Side-chain substitutions in a minibinder against a bacterial HIT protein

The target was a bacterial histidine triad (HIT) protein, from a family of nucleotide-binding proteins. Its site combined a hydrophobic patch, formed by helix and strand residues, with loops carrying both nonpolar and charged side chains.

Target sequence: MPQDCIFCQIVAGRAYAERLCETDRVMAFLDIAPVHYGHALVIPKAHFETFLDLPDELWLEMGQVSRRLALALQKTLYARGFNLGMNNYEAAGQVVFHAHLHVIPRYVDDGLQLFPQGLYRGQDMASVARQLRQTLGNL

Starting binder, 63 residues: MTPKERHLAYLFGMHLRFEEIAAGVRAAIRREGPSDELEGLLEYAESAAALYLKAFRRVRAAN

Here is the predicted structure of the unmutated complex.
Amino acid sequence: MPQDCIFCQIVAGRAYAERLCETDRVMAFLDIAPVHYGHALVIPKAHFETFLDLPDELWLEMGQVSRRLALALQKTLYARGFNLGMNNYEAAGQVVFHAHLHVIPRYVDDGLQLFPQGLYRGQDMASVARQLRQTLGNL
Amino acid sequence: MTPKERHLAYLFGMHLRFEEIAAGVRAAIRREGPSDELEGLLEYAESAAALYLKAFRRVRAAN
Repeated sequence: MPQDCIFCQIVAGRAYAERLCETDRVMAFLDIAPVHYGHALVIPKAHFETFLDLPDELWLEMGQVSRRLALALQKTLYARGFNLGMNNYEAAGQVVFHAHLHVIPRYVDDGLQLFPQGLYRGQDMASVARQLRQTLGNL
Repeated sequence: MTPKERHLAYLFGMHLRFEEIAAGVRAAIRREGPSDELEGLLEYAESAAALYLKAFRRVRAAN
């Protein structure tokens, strides 16, 4: 277990977080810098760095826990919506390299912006799709 | 702002957010005395603040 990973230390009980629930392989706790009250993190107990490293069964279990949390946020904090998100790699803003799924309650007119939108430029959308389908067929 | 400038601003903003949380936890320790929970929260906040500062410095130094 990496000793300098703060999320591994939380799992081990050597650092503190407000735990919400856990299974044998998954833990959920509050983000201490929340978007809104109730913003939670769902993590594997074992150290995997990104979504791409997660075994399928563990990812499924993390999804089940996140659903339970979303229902609890709805009932307890009256959330009118949710974001589920995972930042993977530095380019997407990951700074703690222990996979963590954000569960973020949302409210009408809560002031948060979504990702900015773009348009296809100088490239055909069909061409991009064709290339992606080819790559997916070879995985 | 350029995309790099926006990225740097985000990283430093998050660093400052966790520093503020750490300061709040330190104040709670002064008021209430230490506890395993408060010292553990301080570790979480300080570790996150340090990671964001490290990421900020790395991105700033890159060309």

All structures and changes in binding described here were predicted by computation, and none was observed in an experiment.

In the starting model, Phe18 and Ile21 on the binder's first helix rested against target Ile32 and Ala33. Along its second helix, Glu37, Gly40 and Leu41 met target Tyr16, Tyr44 and Ser47 covered the hydrophobic patch, Leu51 and Tyr52 lay on target Val96 and Val95, and Arg58 paired with target Glu90. Each round made one substitution in the parent, meaning the best design up to that point.

Y44I, in the binder's second helix, was predicted to be severely damaging. The tyrosine had nestled among target Ile6, Phe7, Ile10, Ala17, Phe29 and Ile32, and with isoleucine the binder could not be placed reliably. A shorter, branched side chain probably could not fill the space the ring had occupied.

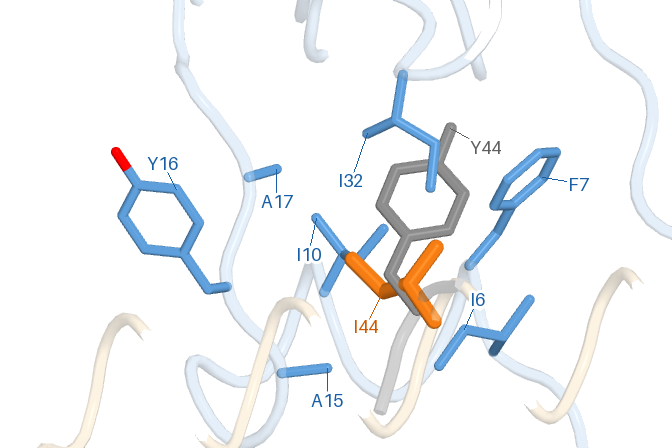
Y44I, with the old side chain in gray, the new one in orange and target residues, including Ile6, Phe7, Ile10 and Ile32, in blue. In every panel, a dashed line is a polar contact in that particular model; the text goes by what most predictions agree on, which may be fewer bonds.

With I21F, in the first helix, the modelled interaction got weaker. Binder Ile21 had lain against the target loop at Ile32 and Ala33, whereas the variant had no dependable docking geometry. Phenylalanine is also hydrophobic, so the loss may have reflected shape.

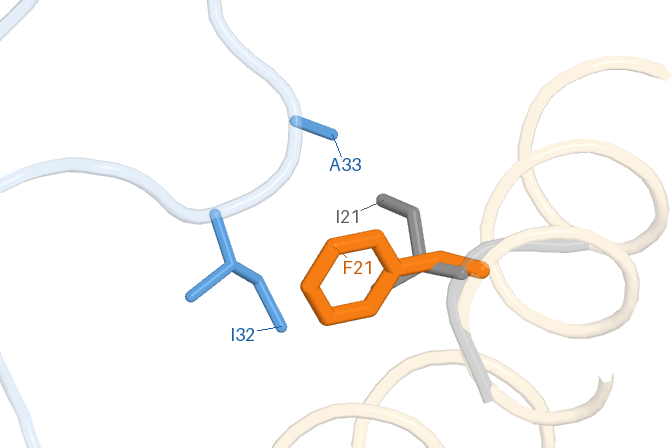
I21F beside target Ile32 and Ala33.

R17E, one turn away, was inferior by the score. Binder Arg17 had only grazed target Ala33, and the variant's placement was uncertain. So faint a contact did not explain the cost of reversing the charge.

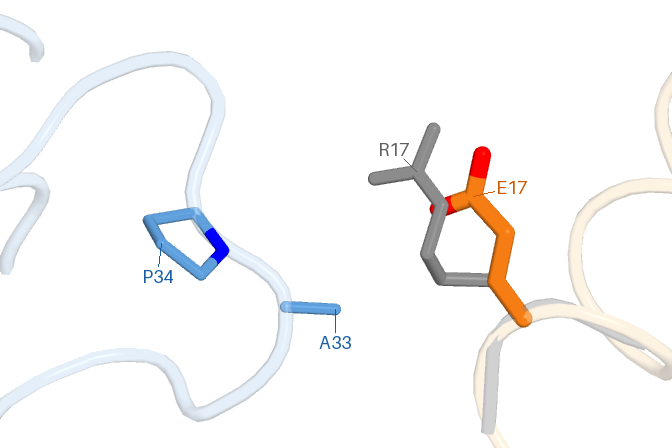
R17E with target Ala33 and Pro34.

The next round, L51Q in the second helix, weakened the modelled interaction. The leucine had leaned on target Val96, and no trustworthy complex emerged with glutamine. A polar amide was plausibly a poor partner for the valine's methyl groups.

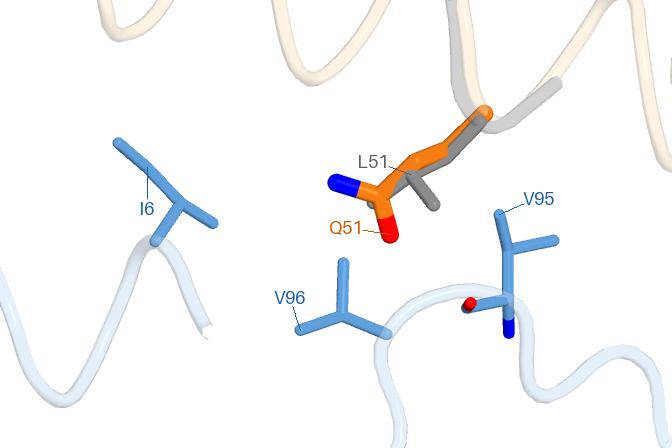
L51Q near target Ile6, Val95 and Val96.

L51I was predicted to be damaging as well. It kept a nonpolar group where leucine had met target Val96, yet left the binding arrangement unresolved. Isoleucine branches closer to the backbone, which suggested that reach or helical fit mattered alongside hydrophobicity.

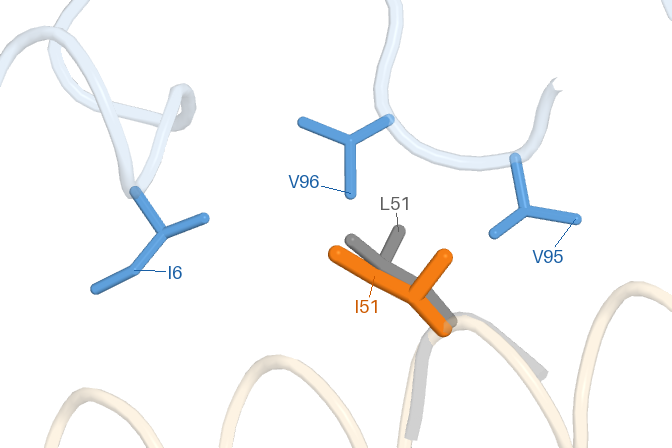
L51I near target Ile6, Val95 and Val96.

A45V, in the second helix, was far inferior by the score. Binder Ala45 had just brushed target Ile32, and the valine variant found no convincing position on the target. There may have been no room for the extra methyl groups. The starting design remained the parent.

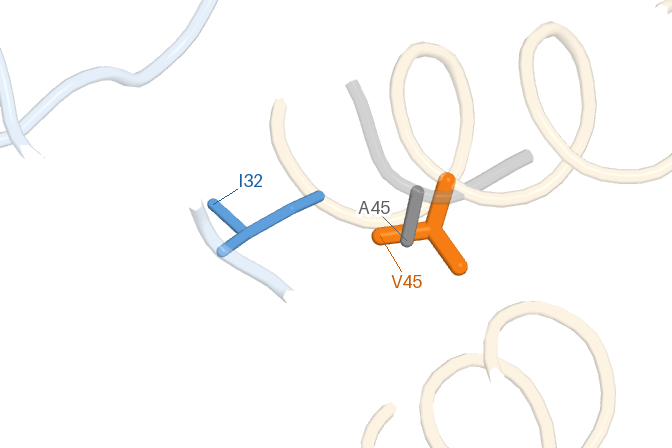
A45V next to target Ile32.

E37K, near the beginning of the second helix, made the modelled interaction much stronger. Glutamate had lain against target Tyr16; lysine kept that contact and added a salt bridge to target Glu18. The gain probably came from turning a repulsion between like charges into an attraction, while the lysine's methylene chain still covered the ring. This variant became the parent.

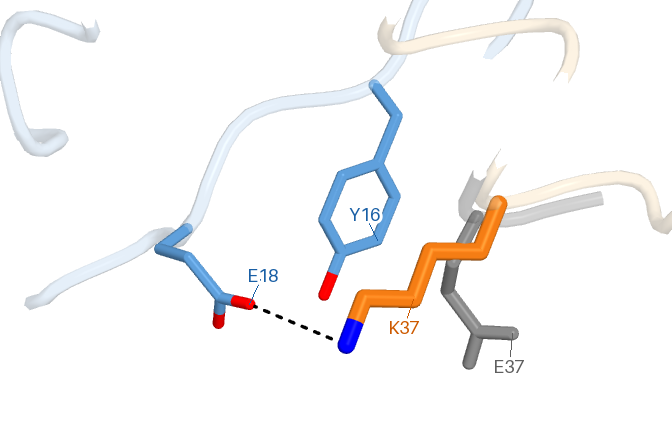
E37K with target Tyr16 and Glu18.

On that background, L51N was inferior by the score. Where leucine had sat firmly on target Val96, asparagine only skimmed Ile6, Val95 and Val96. It seemed too short and polar for this surface, and Leu51 stayed.

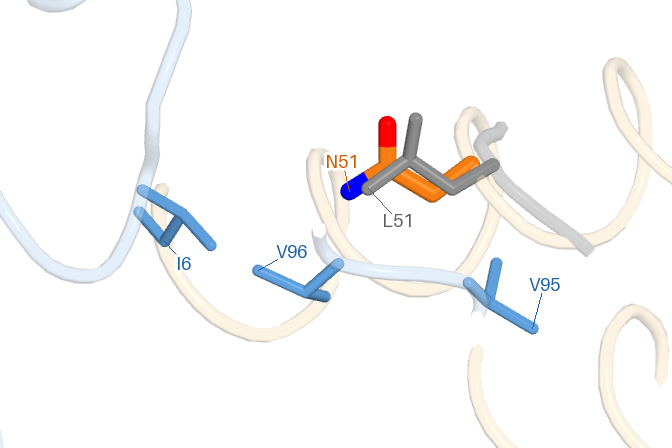
L51N near target Ile6, Val95 and Val96.

I21L was predicted to be highly damaging. Leucine met target Ile32 and Ala33 just as isoleucine had, so the contacts did not account for the loss. Taken with I21F, the result hinted that this position depended on the particular shape of isoleucine.

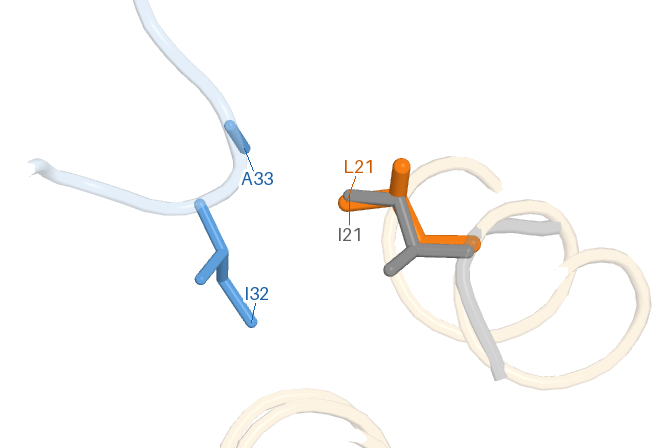
I21L beside target Ile32 and Ala33.

The modelled interaction got much weaker with Y44A. Alanine removed the ring that had spanned the target's hydrophobic patch, and the binder's position became uncertain even with Lys37 present. Both replacements of Tyr44 pointed to a need for a large aromatic group, although neither separated the role of the ring from that of its hydroxyl.

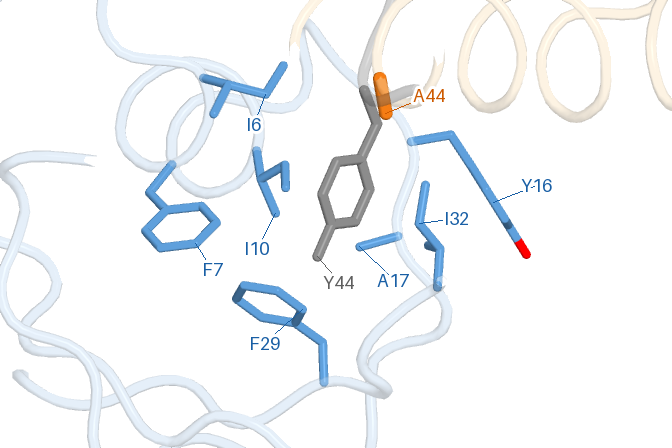
Y44A among target residues including Ile6, Phe7, Ile10, Phe29 and Ile32.

L41M, in the second helix, came out far inferior by the score. Methionine preserved the contact with target Tyr16, but farther along the helix binder Leu51 lost its packing against target Val96. The more flexible side chain may have let the helix sit differently, which would show how a substitution can act at a distance.

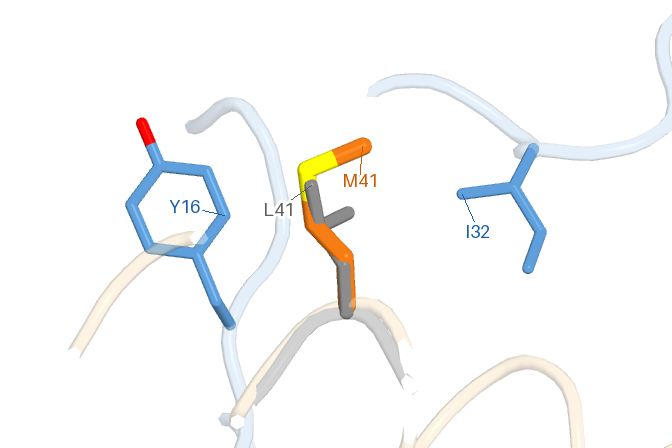
L41M with target Tyr16 and Ile32.

E43L, on the same helix, was predicted to be advantageous. Both side chains rested on target Ala15, so the partner stayed the same while the chemistry changed. A hydrocarbon presumably suited the alanine's methyl group better than a carboxylate, which is costly to shield from water. Leu43 joined Lys37 in the parent.

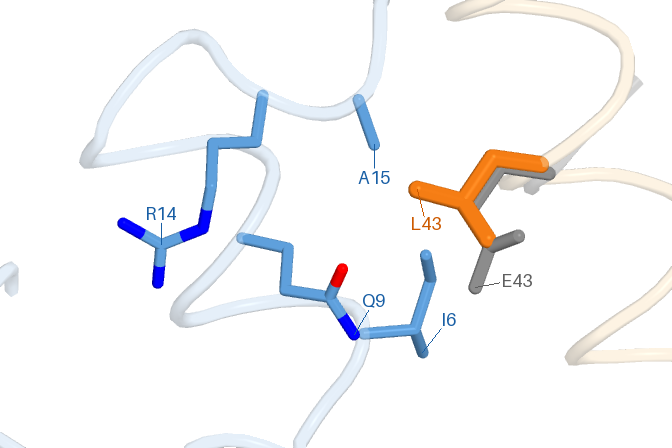
E43L with target Ile6, Gln9, Arg14 and Ala15.

E19R, in the first helix, left the modelled interaction essentially unchanged. Neither residue made a lasting contact with the target, which probably explained why this charge reversal mattered so little. The parent kept Glu19.

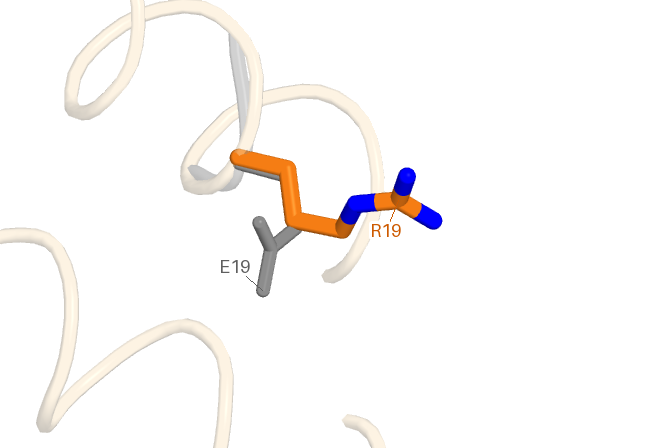
E19R, with no target residue near enough to be drawn.

With A48M, in the second helix, the modelled interaction grew stronger. Alanine had made no consistent contact, whereas methionine reached target Val96. Its long nonpolar side chain apparently bridged a gap to that loop, and it was carried forward with Lys37 and Leu43.

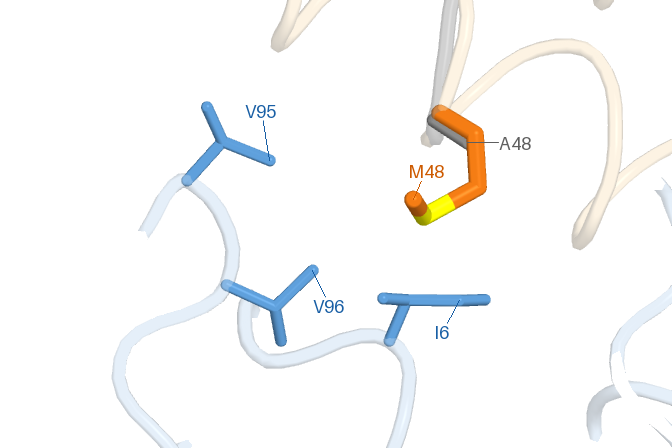
A48M near target Ile6, Val95 and Val96.

G13A, in the first helix, was about level with the parent by the score. The position had no persistent contact with the target before or after. Alanine generally favors a helix more than glycine does, but no benefit showed here, and the substitution was not kept.

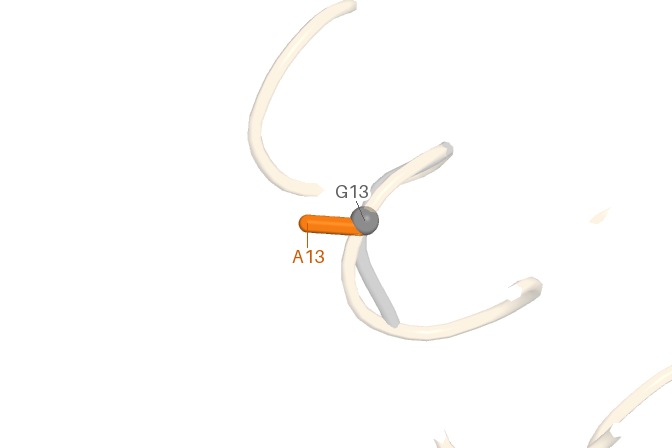
G13A, with no target residue within drawing range.

L41Y was predicted to be tolerated, without a gain. Tyrosine retained the leucine's contact with target Tyr16, extended to Glu18 and Ile32, and formed a hydrogen bond to Glu18. The cost of stripping water from the polar groups may have offset the added contacts. Unlike methionine, the rigid ring perhaps supported the helix as well as leucine did. Leu41 remained in the parent.

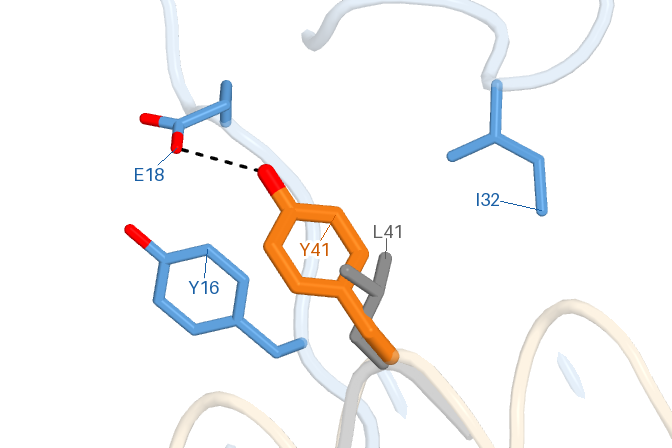
L41Y with target Tyr16, Glu18 and Ile32.

L43V made no appreciable difference by the score. Valine lay against target Ala15 as leucine had, suggesting that the earlier gain came from replacing glutamate with a nonpolar group, whose exact shape mattered less. The parent retained Leu43.

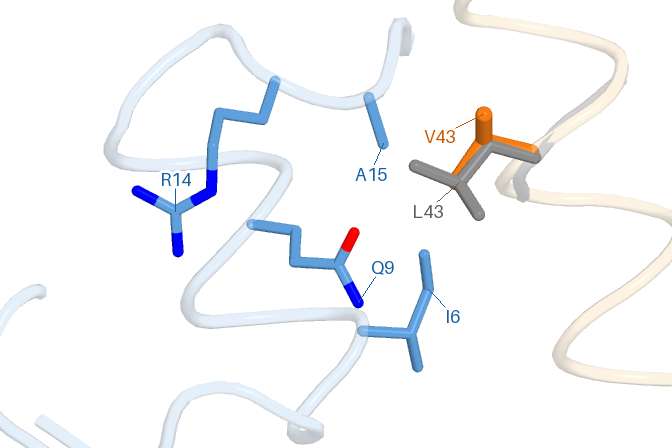
L43V with target Ile6, Gln9, Arg14 and Ala15.

The best design of the series carried E37K, E43L and A48M. It was far superior to the start by the score, and its interface was modelled with confidence.

Final binder sequence: MTPKERHLAYLFGMHLRFEEIAAGVRAAIRREGPSDKLEGLLLYAESMAALYLKAFRRVRAAN

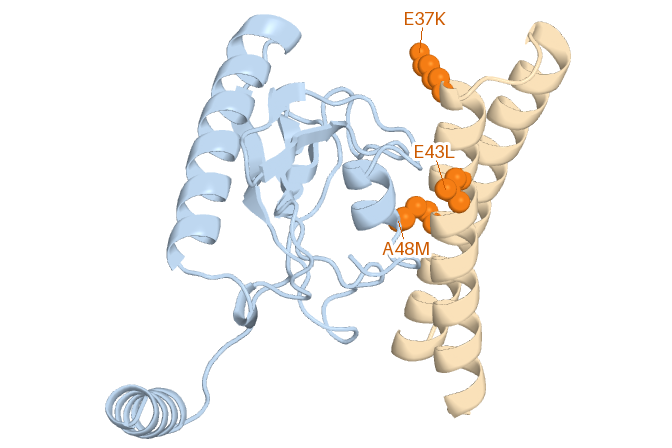
The whole final complex, with the target in pale blue, the binder in pale orange and the side chains of binder Lys37, Leu43 and Met48 as orange spheres.

Overall, the predictions favored a binder that set Tyr44 into the target's hydrophobic patch and Ile21 against target Ile32 and Ala33. Around them, they favored lysine at binder position 37 opposite target Glu18, leucine or tyrosine at 41 against target Tyr16, leucine or valine at 43 over target Ala15, and methionine at 48 reaching target Val96. Leucine was preferred at 51, although it was tested only before Met48 arrived and was not among the final design's main contacts.

The final interface also included binder Phe18 on target Ile32 and Ala33, Ser47 on target Ile6, Tyr52 on target Val95, a backbone hydrogen bond from Gly40 to target Tyr16, and a salt bridge from Arg58 to target Glu90. These were never varied, so their importance remained untested.

The predictions argued against shrinking binder Tyr44, enlarging Ala45 to valine, placing glutamate at 17, 37 or 43, or putting a polar amide at 51. They also disfavored the seemingly conservative I21L, L41M and L51I, suggesting that this target called for a matching side-chain shape at those positions as well as nonpolar character.